# Reading a minibinder's interface with a nitroreductase

The target is a putative NAD(P)H nitroreductase from Pseudomonadota. Its binding site combines a helical surface, an exposed stretch of strand and several loops rich in charged residues. Every structure and binding outcome here comes from computation, not experiment.

Target sequence: MFNDTTTPLSLLTTRRSGKPRDLVAPGPSEAQLREICAIACRTPDHGKLAPWRFVTVTAAQRAAFAALLLDAYCAGRPDAKRLELESIEQFAHQAPALVVALSSPRIESQIPVWEQELSAGAACMNLLHAAHAMGFAGGWLTTWAAFDDRVRDAFGAAPERIAGFIFIGTPSRLLEERPRPDLAATVSTWAP

Starting 64-residue minibinder: MSKKERERREVERVARKARKQWKEMGAADEFDERMAEGRDIPAPDDYESLIGLLELLLRIRTIN

Co-folded model of the target and the binder:
Amino acid sequence: MFNDTTTPLSLLTTRRSGKPRDLVAPGPSEAQLREICAIACRTPDHGKLAPWRFVTVTAAQRAAFAALLLDAYCAGRPDAKRLELESIEQFAHQAPALVVALSSPRIESQIPVWEQELSAGAACMNLLHAAHAMGFAGGWLTTWAAFDDRVRDAFGAAPERIAGFIFIGTPSRLLEERPRPDLAATVSTWAP
Amino acid sequence: MSKKERERREVERVARKARKQWKEMGAADEFDERMAEGRDIPAPDDYESLIGLLELLLRIRTIN
């Protein structure tokens, strides 16, 4: 069984992402989405820098988001074809809720950008945990759009980077486990 | 070799690369579904559209 919300430990041991294109209604209400983002903002950080931002894209905004992605994609690929454009349209409209997550470092800080970005990644993971704890599922991905300056500039400004697109809803298909790392390869006792 | 044959071989080559990447993400079934959807096109030998789709799919990175 995946996504068992009975206890914090059962959720942590059974949590499984939903594939974004398979996430459907119900999604979080506007108030629930704000709470999900608020929980993500409890993530530990250095010096209270909070080097992340979360931008929600509402259902009413999905057409404008699709137009943004199509414009940015075609600017870099003037010969883009039907299947590419349909895939981008599908991406922009999938799932009932979307959060665009940004890494928002303070470059002038003595705290290294590397450490600030680790914190931003942790905040993205806590956003997913919050969504699952409320009975939804999330899927976090990047794509060409996360690395496109025009897309990034619609949500923020340099030196900010899109950490990813987080889609939230209810899985419409049975979730499947994926291979997990070999613990012997990733966990060890220090051998000085 | 004809233009169609070169394009077909290129689609096959890129498809194998993309499927391997999606399998490593644990999403080979989704890749197969997307490719099946893409082959439902008005021109059944529109290899340029298939290549475009494959190149887009190669740029997806799921934190799965």

Each variant makes one or two swaps in the binder and is compared with the baseline, the best design up to that point. Swaps carry forward only when a variant becomes the new baseline.

## The ends of helices 2 and 3

R59T is predicted to boost binding. At the end of binder helix 3, arginine rests against the target's W144. Threonine keeps that contact and adds a hydrogen bond to the W144 backbone. Its short side chain probably holds a hydroxyl where the target can use it. This variant becomes the baseline.

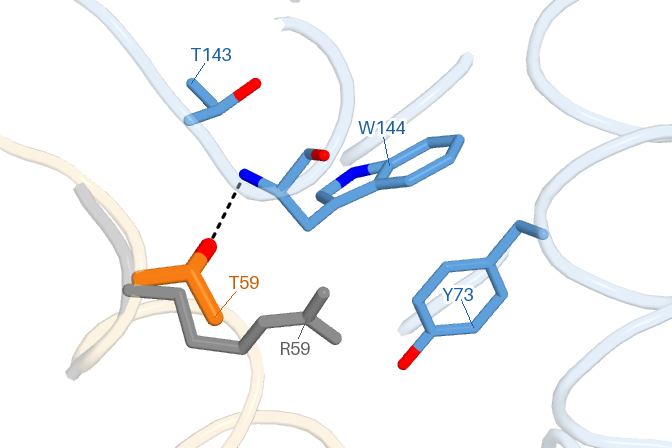
R59T beside target Y73, T143 and W144, with the old side chain in gray, the new one in orange and target residues in blue. These views use one predicted model apiece and draw its polar contacts as dashes; a bond that most other predictions lack is treated as absent in the text.

I41V leaves predicted binding about the same. In helix 2, isoleucine touches target R82 and L83, while the smaller valine reaches only L83. Binder L56 also loses contact with target W144. Neither loss seems to matter much.

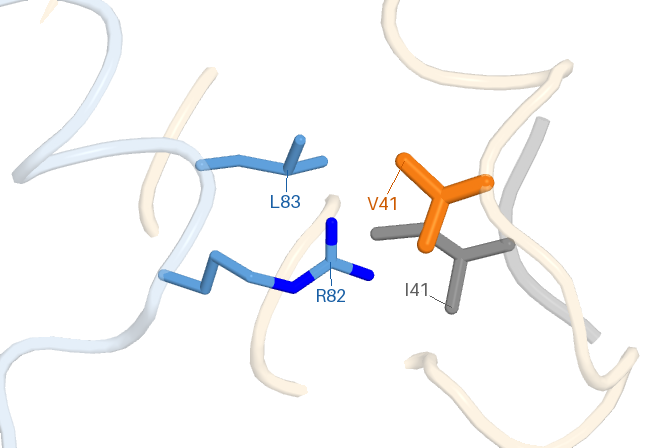
I41V with target R82 and L83.

## The C-terminal strand and its surroundings

I41W+N64D also makes little difference to predicted binding. Despite its size, tryptophan finds no lasting partner on the target. At the binder's tip, aspartate turns a hydrogen bond with target R16 into a salt bridge and keeps the backbone bond to target R178. The swaps may each be neutral, or they may cancel.

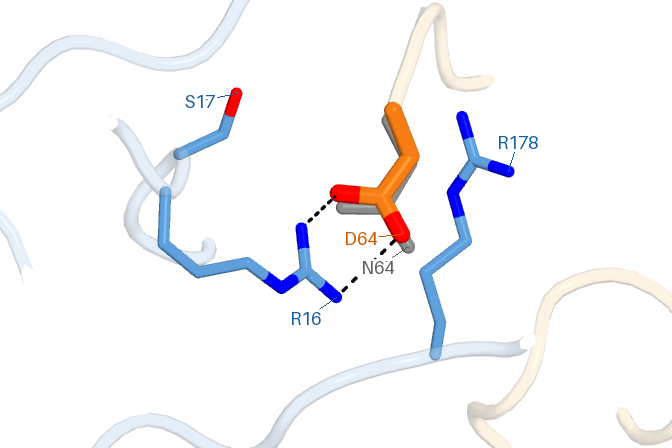
N64D with target R16, S17 and R178.

R61L is predicted to diminish binding sharply. Position 61 lies in the binder's short strand, and both residues make a backbone-to-backbone hydrogen bond with target T142. Binder L56 loses its contact with target W144, but that also happens harmlessly with I41V, so the contacts do not explain the drop.

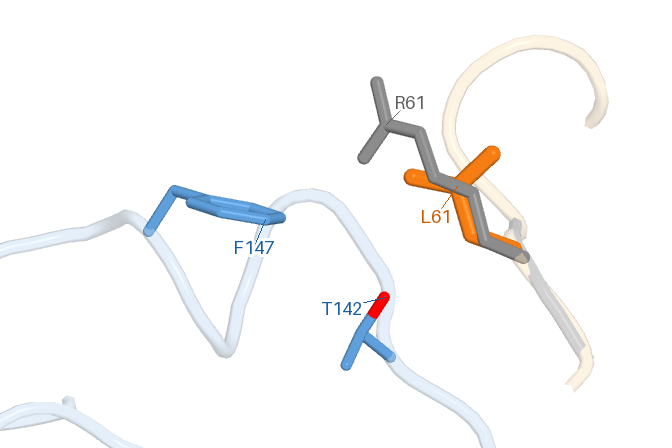
R61L near target T142 and F147.

With I63T, predicted binding diminishes. This strand residue pairs with the backbone of target W140, and isoleucine also lies against target W140 and L141. Threonine adds a hydrogen bond to the W140 backbone, and binder T59 gains contact with target T143, but binder positions 62 and 63 both let go of L141. The added polar bond seems a poor trade for nonpolar surface.

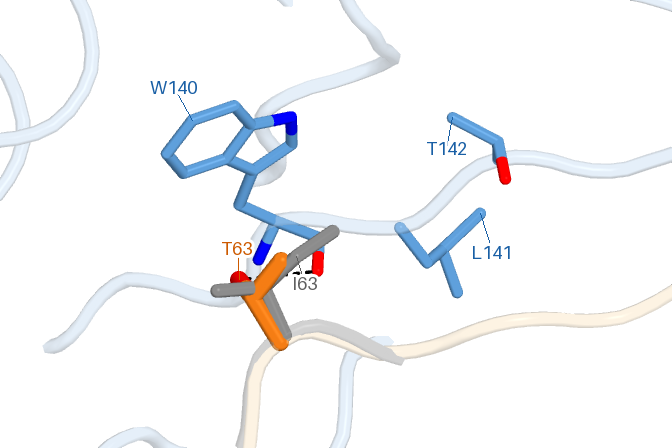
I63T alongside target W140, L141 and T142.

## The helix faces and strand position 61

E30D+L53Y has no appreciable effect on predicted binding. In helix 2, glutamate leans on target R21, whereas the shorter aspartate only grazes target K19 and R21. In helix 3, tyrosine keeps leucine's contact with target L83 and reaches target S87, while binder S49 slips off L83. Contacts shift without an evident net gain.

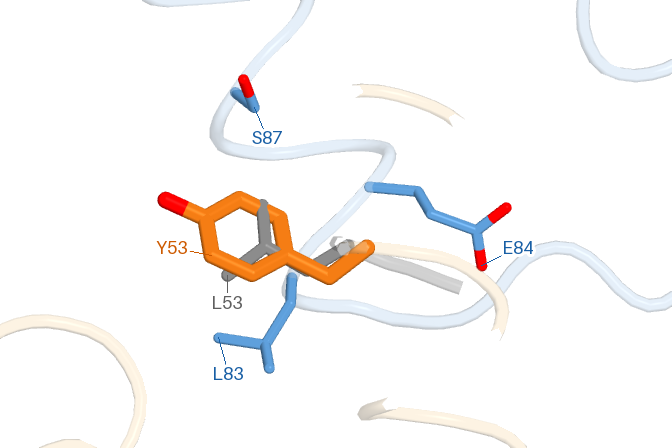
L53Y facing target L83, E84 and S87.

R61Q is expected to diminish binding. The backbone bond to target T142 survives, though binder T62 loses contact with target L141. Glutamine costs less than leucine did, perhaps because it better resembles the long, polar arginine.

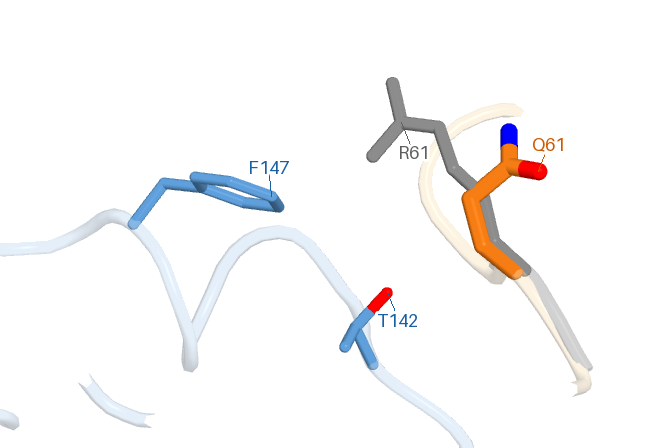
R61Q near target T142 and F147.

E33Y+L53P is predicted to diminish binding greatly. In the baseline, binder E33 forms a salt bridge with target R173 and binder L53 meets target L83. The variant cannot be placed reliably on the target. Tyrosine removes a charge, and proline, lacking a backbone amide hydrogen, may disrupt helix 3. Either or both could be responsible.

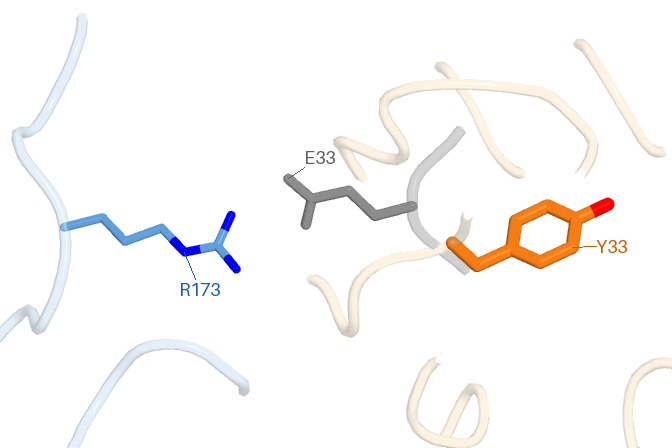
E33Y laid onto the earlier design's pose, beside target R173.

## Helix 3 and the target's helical surface

I41A+S49N is predicted to boost binding. Alanine only brushes target R82 and L83, and binder I63 loses contact with target L141. In helix 3, asparagine keeps serine's contact with L83 and adds hydrogen bonds to the backbones of R82 and L83. The longer reach of its amide is a plausible cause, although neither swap is tested alone. Both enter the baseline.

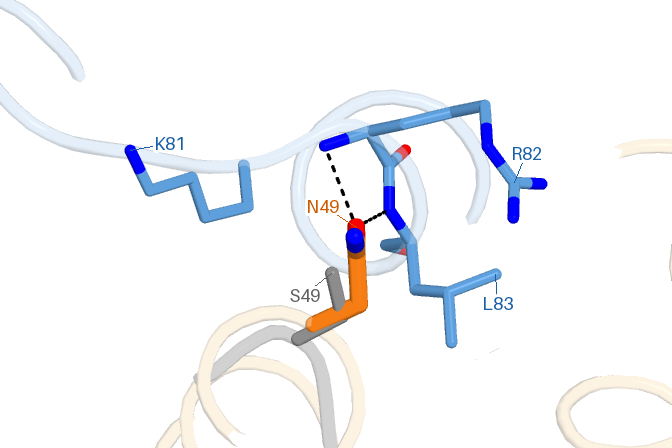
S49N with target K81, R82 and L83.

For L56P+N64H, predicted binding is severely diminished. Binder L56 normally nestles among target Y73, E84 and I88, while binder N64 hydrogen-bonds to target R16 and R178. No trustworthy bound arrangement emerges for the variant. Another proline in helix 3 is the likelier culprit, but histidine's share is unknown.

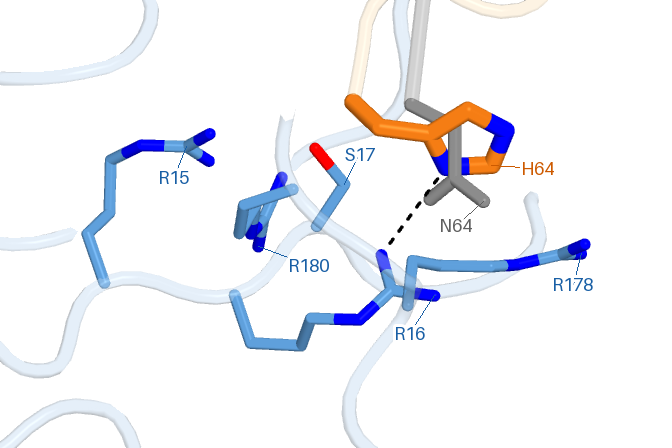
N64H among target R15, R16, S17, R178 and R180.

R34F+L56I diminishes computed binding. In helix 2, phenylalanine stays against target R21 while removing a nearby positive charge, and isoleucine touches the same target residues as leucine. Binder T59 and I63 even gain contacts with target T143 and L141, respectively. These changes do not account for the decline, though a beta-branched isoleucine may suit the helix less well.

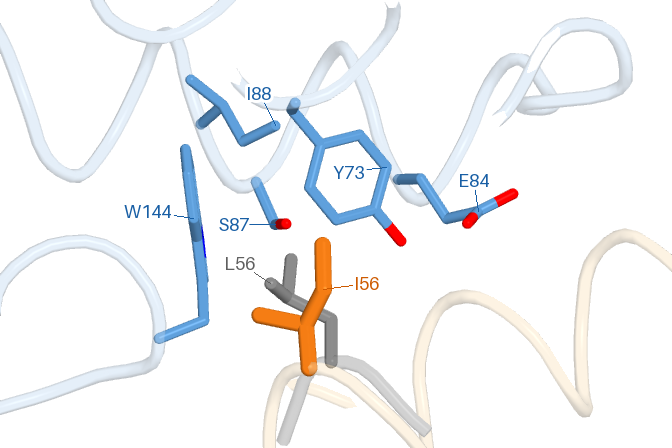
L56I surrounded by target Y73, E84, S87, I88 and W144.

N49W+R61L is predicted to diminish binding by a wide margin. The baseline bonds to the backbones of target R82 and L83 through position 49, and to target T142 through position 61, but the variant's placement is too uncertain to assign contacts. Bulky tryptophan is unlikely to reproduce asparagine's bonds. Still, R61L was very costly alone, so the blame need not fall on tryptophan.

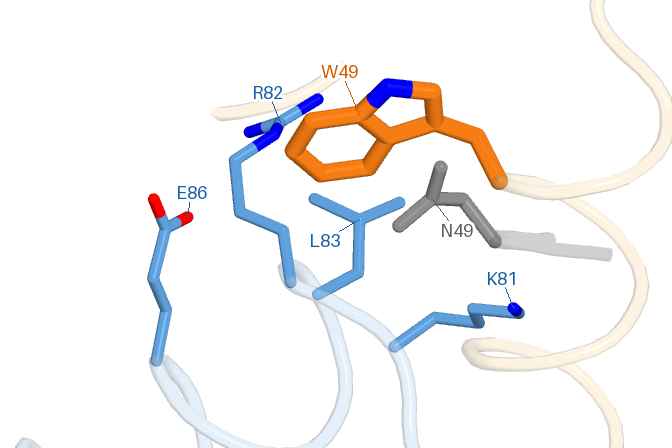
N49W laid onto the earlier design's pose, with target K81, R82, L83 and E86.

Predicted binding holds roughly steady with N49Q+E55K. Glutamine preserves the hydrogen bonds to the target's R82 and L83 backbones and also touches target K81, suggesting that either amide fits. Farther along helix 3, lysine gives up glutamate's salt bridge with target R77. That bridge may be dispensable, unless glutamine offsets its loss.

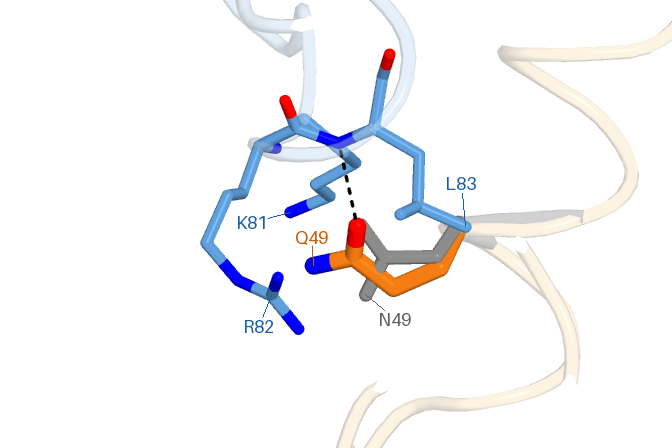
N49Q with target K81, R82 and L83.

## The strand and the loop after helix 2

R61G is predicted to diminish binding steeply. Glycine retains the backbone pairing with target T142 and even adds a bond to it, so the contacts again offer no explanation. Arginine may help keep the strand in shape, a job flexible glycine would do poorly.

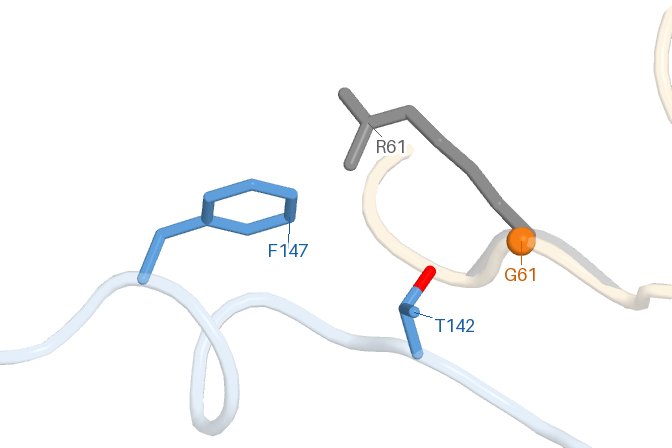
R61G near target T142 and F147.

P42V is predicted to boost binding substantially. In the loop after helix 2, proline has no stable contact with the target. Valine settles against target L83, while the backbone of binder A41 gains a hydrogen bond to target R82 and binder L56 reaches target S87. Removing proline's ring probably lets the loop adjust while presenting a small hydrophobic side chain to L83. The swap joins the baseline.

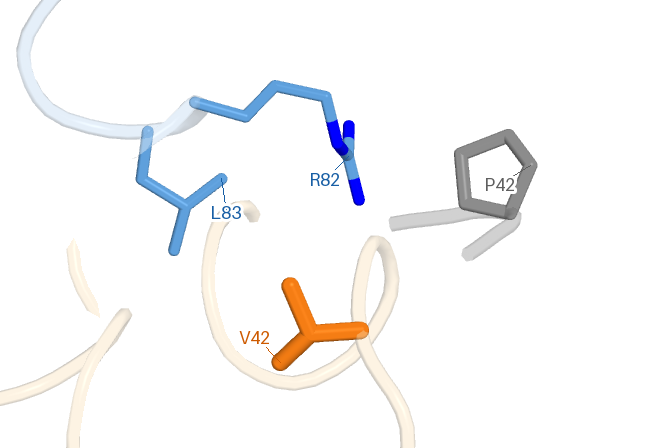
P42V with target R82 and L83, the old binder laid onto the new pose.

## The interface as a whole

The best design carries I41A+P42V+S49N+R59T. It is predicted to bind far better than the start, and its interface is modelled with confidence.

Final sequence: MSKKERERREVERVARKARKQWKEMGAADEFDERMAEGRDAVAPDDYENLIGLLELLLTIRTIN

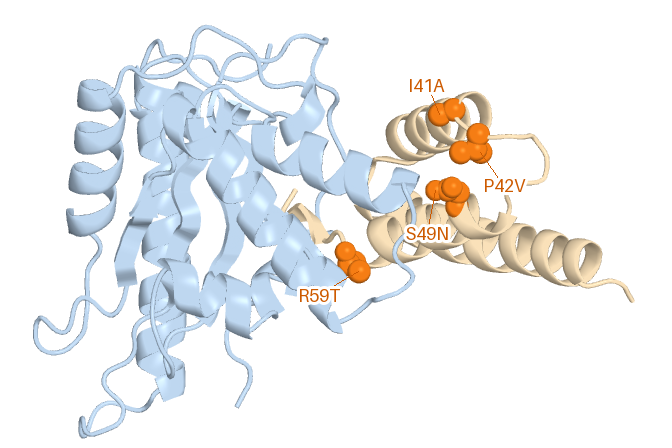
The final complex, with the target in pale blue, the binder in pale orange and side chains that differ from the start as orange spheres.

Around target R82 and L83, the predictions favor hydrophobic contact combined with hydrogen bonds to the backbone. That means valine at binder position 42, an amide at 49 and a residue such as leucine at 53, while 41 can be small. Farther along helix 3, they favor keeping leucine at 56, against target Y73 and I88, and placing threonine at 59 to bond with the target's W144 backbone.

The binder's strand pairs with target W140 and T142. Here the predictions prefer arginine at 61 over every replacement tried, and nonpolar isoleucine over threonine at 63. Binder E33, E37 and E48 complement target R173, R21 and K81, though no variant isolates their value.

The predictions argue against replacing binder R61 and, less directly, against proline within helix 3. They also caution against choosing swaps for added contacts alone, since several variants gain a hydrogen bond and still lose predicted binding.